Target, 4a-hydroxytetrahydrobiopterin dehydratase from an Armatimonadota bacterium: MMTCLSEDEATTRLQGLPGWRICEEGIRKTYAFRSFREAIEFTQAVAEIAEAYKHVPLIEIRRNEVTITFPPQGGCGISDLDIALATHMDLAQE

Starting binder, a nanobody: QVQLQESGGGLVQAGGSLRLSCAASGSSVSNEFMGWYRQAPGKQREFVAISRGDITVVAGSVKGRFTISRDNAKNTVYLQMNSLEPEDTAVYYCNVFYNLQLYWGQGTQVTVSA

Backbone model:
């Protein structure tokens, strides 16, 4: 189930998620890797996590960088699912 | 807040099985995302499994061998690990995403000998 967050709630939660930013497109982060292969491996992990949550972000791969965007959807600007996935994606980067 | 306690780790021979448990206290976690991650010495922490309600997913590297389940009456999540390999040796951590924060257990050691 998806719960909409106010901008204040989202801002507070994102303070614990370095590099995630609120923008007009939702929330977004760009991850940088040492190699293209590492970027692809991260993207594969992202896909598994997104499928588990049934909540798929926009994914952009530019060489060694991967940009993840959770756009507004379902009448929500930012949702608890967005924060949950952002949290697990940061864990997958480690 | 939420506190997590893992148990069930130990030493097992390759091909064997273990069942890890993660008991939550402080709040009910029946509708929350709970998961298992592992970290081997010198390696990065690795996603193993996640569950919420009827949804369960395991990492590709352990698919077919590991199963995540839960018992909401006991506020506990389980990781059944079958056909263990030496590469599965790691500290296994339980987590829960509760009230928009991630809580971790202390970890339980799993060692798989050849």

The site lies mainly on two helical stretches of the target, Glu48 to Tyr53 and Asp80 to Leu91, with Leu5 and Arg13 alongside. Numbering is sequential along each chain, rather than by an antibody scheme. All structures and binding effects here are computed, and none has been tested experimentally. Each design mutates the parent, the best binder so far.

## Design 1: positions 100 and 102

In CDR3, Leu100 rests against the target's Arg13 and Asp80, and Leu102 against its Thr87 and Leu91. True or false: Leu100Tyr/Leu102Ile binds less well than the parent?

Prediction: True. No reliable pose emerges, so neither mutation can be singled out.

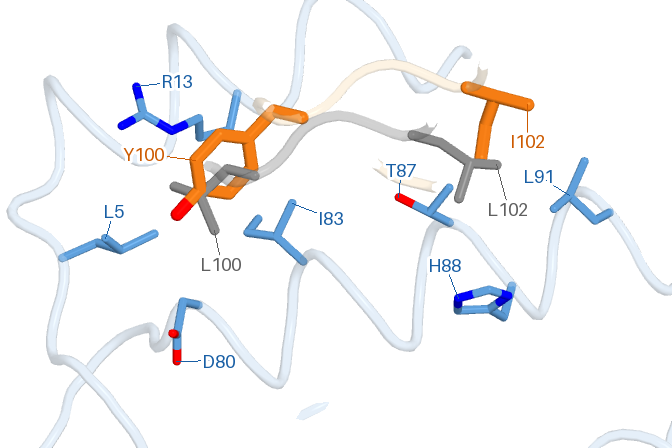
Leu100Tyr/Leu102Ile near target Arg13, Asp80, Thr87 and Leu91, with old side chains gray, new ones orange and target residues blue. The close-ups each come from a single predicted structure, whose polar contacts are dashed; a bond that most other predictions lack is treated as absent in the text.

## Design 2: positions 52 and 58

In CDR2, Arg52 grazes the target's Met1, while Val58 has no lasting contact. What is the verdict on Arg52Tyr/Val58Ile?

Prediction: Detrimental. The placement is uncertain, and the sparse original contacts do not explain the loss.

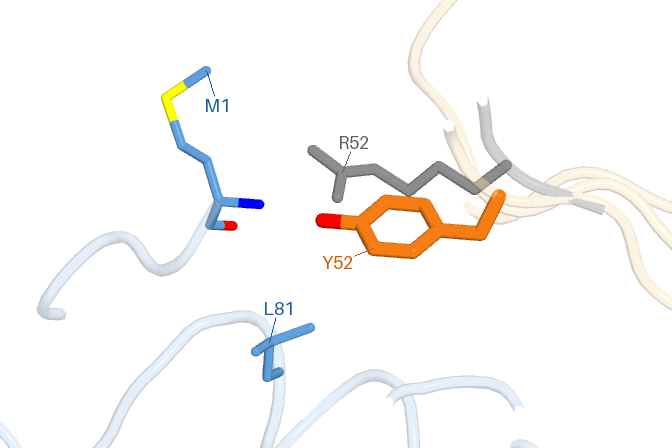
Arg52Tyr overlaid on the parent's pose, with target Met1 and Leu81.

## Design 3: positions 52 and 100

Is binding lower or higher after Arg52Val/Leu100Glu, which replaces the binder residues beside target Met1, Arg13 and Asp80?

Prediction: Lower, with no dependable pose. Glutamate could pair with the target's Arg13, but it may be repelled by Asp80 and offers less nonpolar surface. Val52 may also contribute.

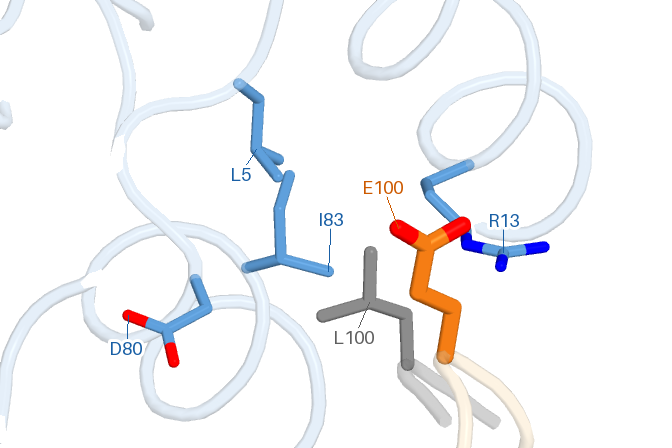
Leu100Glu overlaid on the parent's pose, with target Arg13 and Asp80.

## Design 4: positions 33 and 99

Phe33 in CDR1 lies against the target's Tyr53 and Leu81, and the backbone of Asn99 in CDR3 hydrogen-bonds to its Arg13. Should I worry about Phe33Trp/Asn99Ala?

Prediction: Yes, binding worsens, and the pose is unresolved. Alanine can still make a backbone bond, so tryptophan's bulk is a plausible but unproven cause.

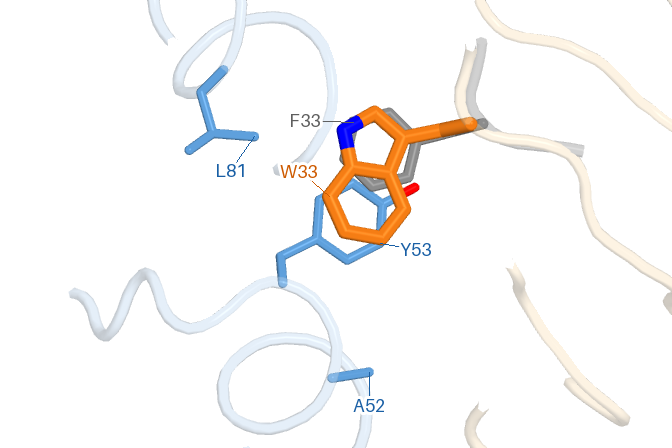
Phe33Trp with target Ala52, Tyr53 and Leu81.

## Design 5: positions 100 and 102

Leu100Phe/Leu102Asp replaces the leucines facing target Arg13 and Asp80, and Thr87 and Leu91. True or false: binding falls below the parent's?

Prediction: True. No trustworthy pose is found. Burying aspartate against the target's Leu91 would be costly, though the mutations are not separated here.

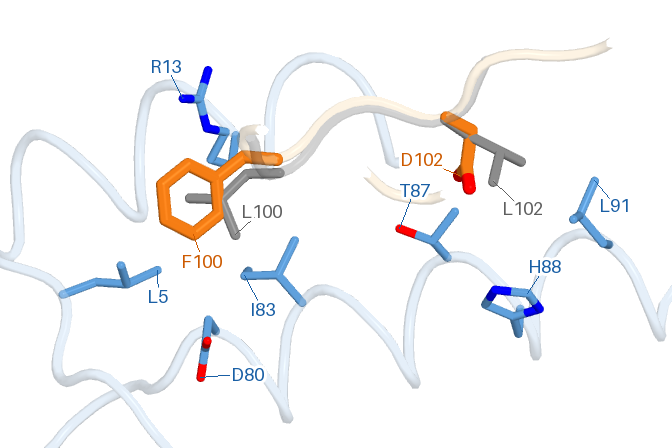
Leu100Phe/Leu102Asp overlaid on the parent's pose, with target Arg13, Asp80, Thr87 and Leu91.

## Design 6: positions 55 and 100

Ile55 in CDR2 touches the target's Ala52 and Lys54, and Leu100 its Arg13 and Asp80. How does Ile55Ser/Leu100Phe fare?

Prediction: It is beneficial and becomes the parent. Ser55 hydrogen-bonds to the backbone of target Ala52 and, through its own backbone, to Tyr53. Phe100 keeps leucine's partners and adds the target's Leu5 and Ile83. A small polar residue probably suits the helix end, while the ring covers more nonpolar surface.

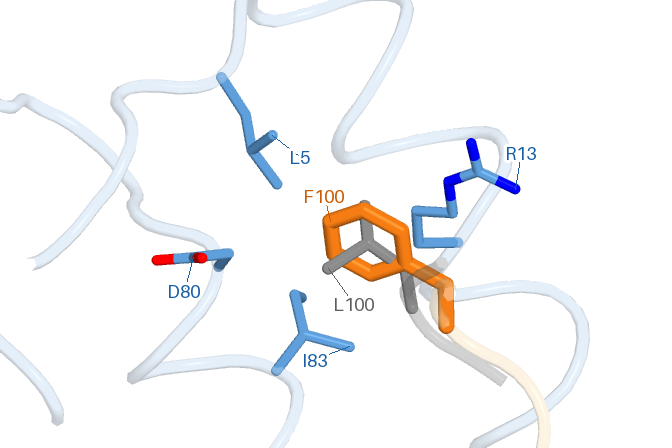
Leu100Phe with target Leu5, Arg13, Asp80 and Ile83.

## Design 7: positions 51 and 100

Ser51 in CDR2 brushes the target's Tyr53, and Phe100 meets its Leu5, Arg13, Asp80 and Ile83. Does Ser51Leu/Phe100Leu lower or raise binding?

Prediction: It lowers it. Leu51 makes no persistent contact, and Leu100 misses target Leu5. Binder Ile50 gains contact with target Ile49, but binder Arg45 loses its salt bridge to Glu94. The losses apparently outweigh the gain.

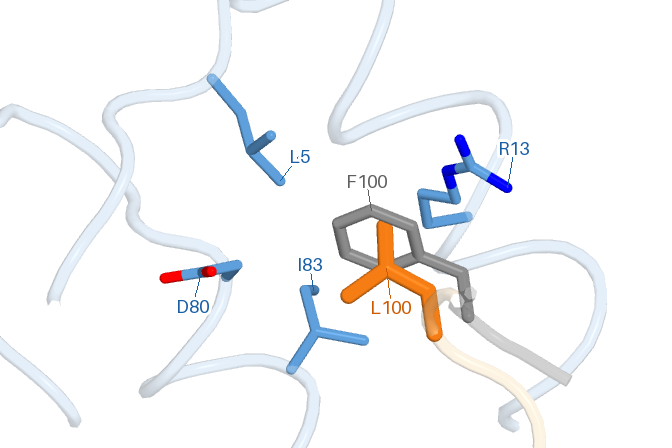
Phe100Leu with target Leu5, Arg13, Asp80 and Ile83.

## Design 8: positions 51 and 59

Ser51 only skims target Tyr53, and Ala59 in CDR2 has no regular partner. Is Ser51Leu/Ala59Ile cause for concern?

Prediction: Yes, binding weakens. Ile59 just reaches target Glu48, Leu51 finds no partner, and binder Arg45 again loses its bridge to Glu94. Suspicion falls on Ser51Leu, shared with design 7.

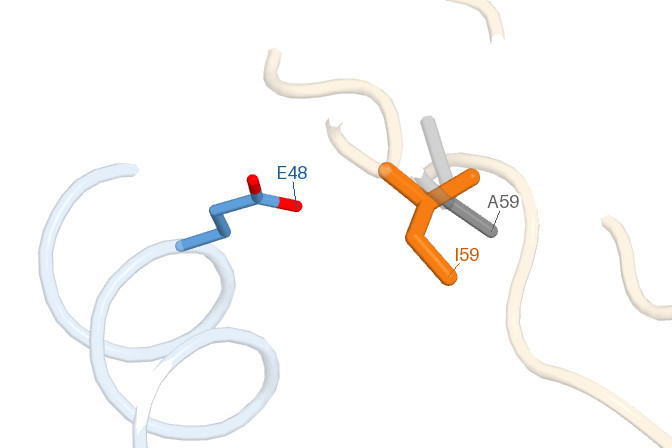
Ala59Ile with target Glu48.

## Design 9: positions 33 and 51

Phe33 now contacts the target's Tyr53, Leu81, Ala84, Leu85 and His88, with Ser51 at the edge of Tyr53. True or false: Phe33Met/Ser51Leu binds less well than the parent?

Prediction: True, by a large margin, and the pose is uncertain. Leu51 again accompanies a loss, so methionine's own effect is unclear.

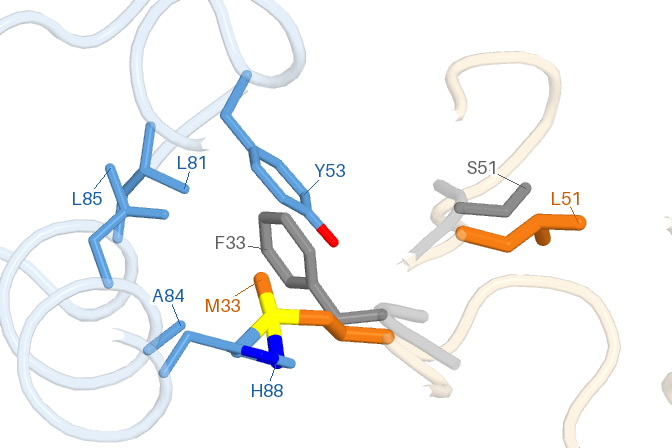
Phe33Met/Ser51Leu with target Tyr53, Leu81, Ala84, Leu85 and His88.

## Design 10: positions 97 and 100

In CDR3, Phe97 covers the target's Ile83, Ala84 and Thr87, while Phe100 spans its Leu5, Arg13, Asp80 and Ile83. What is the verdict on Phe97Val/Phe100Leu?

Prediction: Strongly detrimental, with no reliable placement. Removing both rings probably leaves too little surface against the helix.

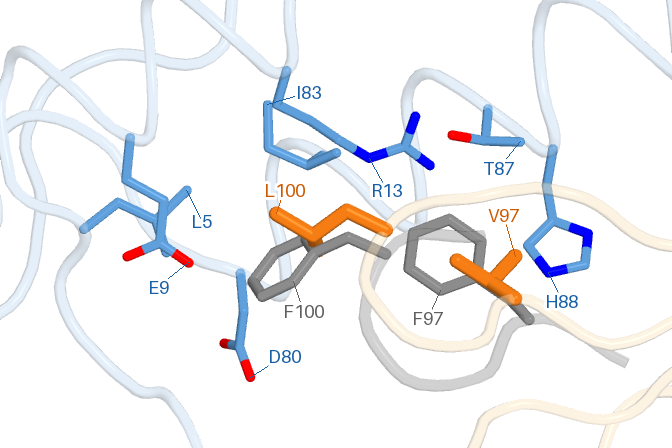
Phe97Val/Phe100Leu with target Leu5, Arg13, Asp80, Ile83 and Thr87.

## Design 11: position 100

Is binding lower or higher after Phe100Leu alone, which replaces the ring against target Leu5, Arg13, Asp80 and Ile83?

Prediction: Lower. Leucine keeps the other partners but misses Ile83, suggesting that it cannot span the whole patch. This isolates a benefit of Phe100, and implies that Phe97Val adds to the larger loss in design 10.

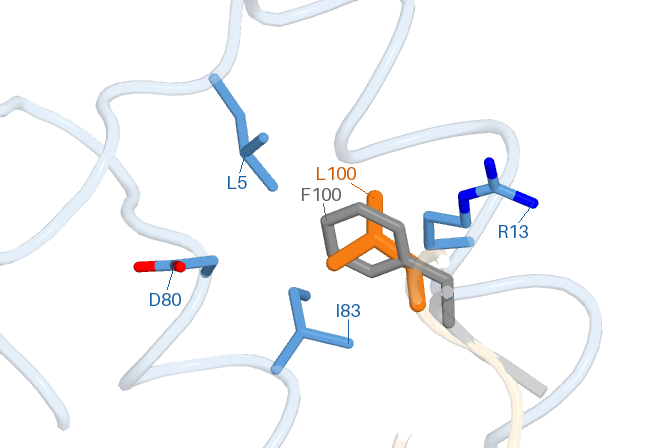
Phe100Leu with target Leu5, Arg13, Asp80 and Ile83.

## Design 12: positions 33 and 55

Phe33 sits among the target's Tyr53, Leu81, Ala84, Leu85 and His88, and Ser55 hydrogen-bonds to its Ala52 and Tyr53. Should I worry about Phe33Tyr/Ser55Gly?

Prediction: Yes, binding is far worse, and no clear pose emerges. Tyrosine may force a hydroxyl into a snug, largely nonpolar patch, while glycine removes serine's hydroxyl and may loosen the loop.

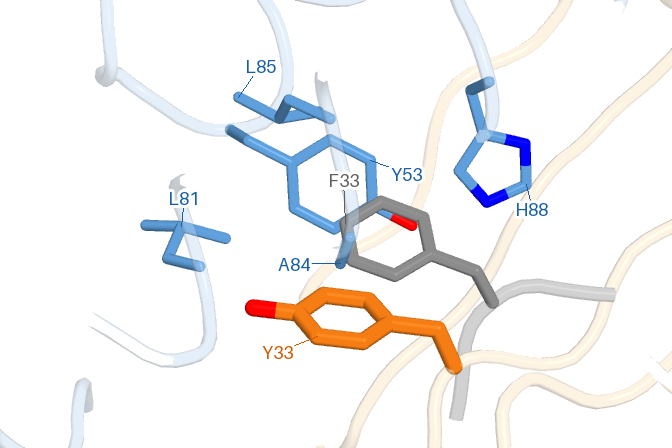
Phe33Tyr with target Tyr53, Leu81, Ala84, Leu85 and His88.

## Design 13: positions 33 and 50

Phe33 occupies that same patch, and Ile50 in CDR2 now leans on the target's His88. True or false: Phe33Met/Ile50Gly binds less well than the parent?

Prediction: False. It binds better and becomes the parent. Met33 contacts target Tyr53, Ala84 and Leu85, while Gly50 grazes Ala52 and Tyr53. The backbone of binder Met34 gains a hydrogen bond to Tyr53, and binder Arg52 bonds to Tyr53's backbone and meets Leu81. Together, the slimmer residues may let the target's Tyr53 settle deeper.

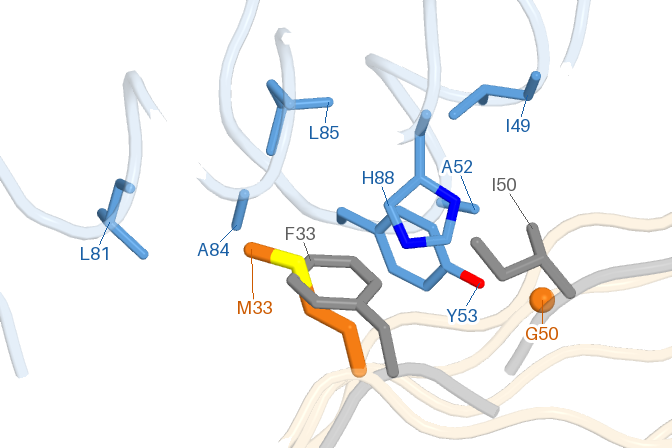
Phe33Met/Ile50Gly with target Ala52, Tyr53, Ala84, Leu85 and His88.

## Design 14: positions 50 and 59

Gly50 lightly touches the target's Ala52 and Tyr53, and Ala59 its Glu48. How does Gly50Lys/Ala59Pro fare?

Prediction: It is severely detrimental, leaving the pose in doubt. Lysine may crowd the space by target Tyr53 and bury a charge, and proline may distort the binder's backbone.

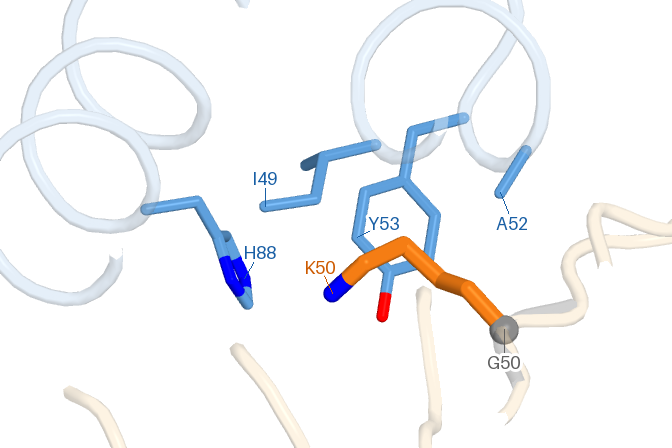
Gly50Lys overlaid on the parent's pose, with target Ile49, Ala52, Tyr53 and His88.

## Design 15: position 57

Val57 in CDR2 now presses against the target's Glu48, Glu51 and Ala52. Does Val57Ser lower or raise binding?

Prediction: It raises it, giving a new parent. Ser57 keeps only Ala52, and binder Tyr37 gains packing against target His88. A small polar side chain probably suits the neighboring glutamates better than valine does.

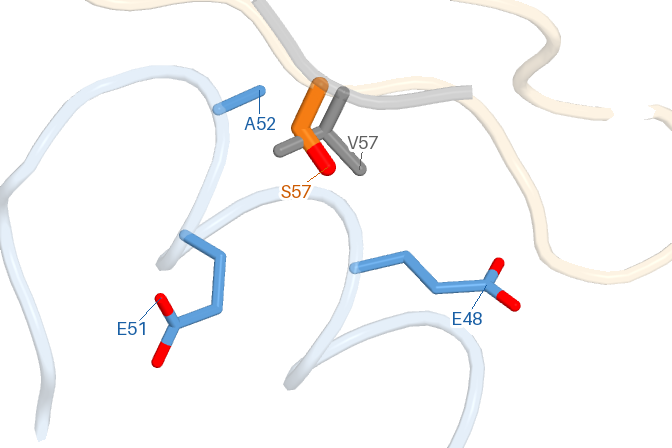
Val57Ser with target Glu48, Glu51 and Ala52.

## Design 16: positions 52 and 59

Binder Arg52 hydrogen-bonds to the backbone of target Tyr53 and lies against that residue and Leu81, while Ala59 brushes target Glu48. Is Arg52Tyr/Ala59Ile cause for concern?

Prediction: No, binding improves, and this becomes the parent. Tyr52 loses the hydrogen bond but keeps both neighbors, Ile59 rests against Glu48, and binder Phe47 gains contact with Tyr53. Added packing probably outweighs the lost bond. Both mutations appear in earlier, weaker designs, so their value may depend on the surrounding residues.

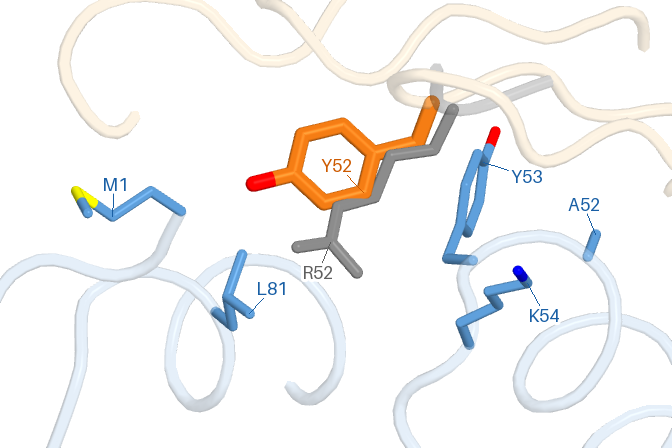
Arg52Tyr with target Ala52, Tyr53, Lys54 and Leu81.

## Design 17: positions 34 and 56

Met34 in CDR1 hydrogen-bonds through its backbone to target Tyr53, and Thr56 in CDR2 has no stable contact. True or false: Met34Leu/Thr56Val binds less well than the parent?

Prediction: False. It binds about as well, and the parent stays. Leu34 keeps the backbone bond and Val56 remains out of contact, so neither side chain seems to matter much to the interface.

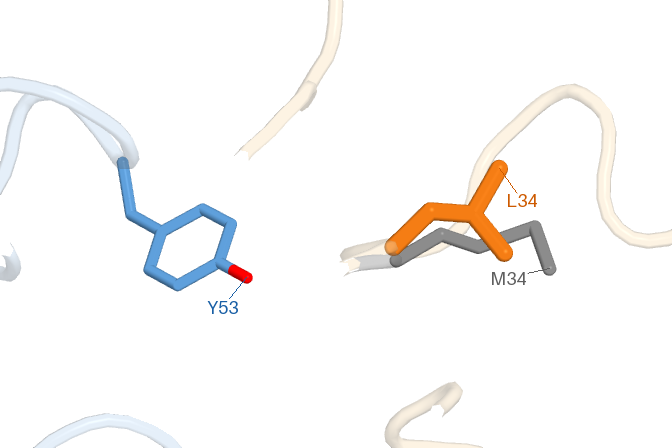
Met34Leu with target Tyr53.

## The resulting binder

The overall best is design 16: QVQLQESGGGLVQAGGSLRLSCAASGSSVSNEMMGWYRQAPGKQREFVAGSYGDSTSVIGSVKGRFTISRDNAKNTVYLQMNSLEPEDTAVYYCNVFYNFQLYWGQGTQVTVSA

It carries Phe33Met/Ile50Gly/Arg52Tyr/Ile55Ser/Val57Ser/Ala59Ile/Leu100Phe and is predicted to bind far better than the starting nanobody, with a confidently modeled interface.

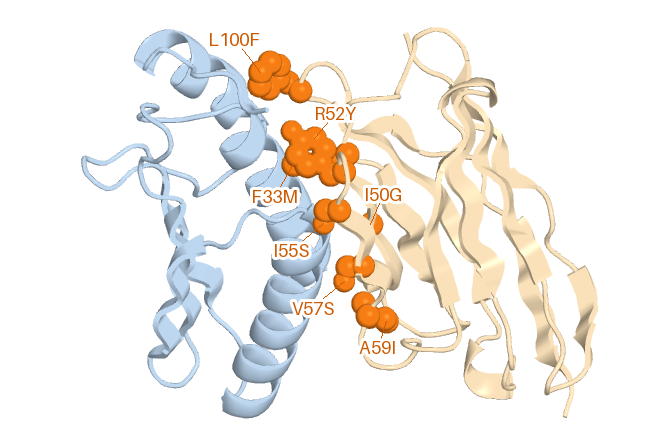
The final complex, with the target pale blue, the binder pale orange and side chains that differ from the start as orange spheres.

The predictions favor broad nonpolar coverage of the target's Asp80 to Leu91 helix. Binder Phe100 bridges from it to Leu5 and Arg13, Phe97 covers Ile83 to Thr87, and Leu102, Trp104 and Tyr37 meet Leu91, with Tyr37 also hydrogen-bonding to His88.

Around the target's Tyr53, they favor room and close packing: flexible Met33 paired with Gly50, Tyr52 and Phe47 alongside, and a backbone bond from position 34. Along target Glu48 to Lys54, they favor small polar serines at binder positions 55 and 57, with Ile59 against Glu48.

They disfavor shrinking Phe100 and, less certainly, Phe97. Other mutations to avoid, each seen only in combinations, are leucine at 51, tryptophan or tyrosine at 33, glycine at 55, lysine at 50, proline at 59, and acidic residues at 100 or 102.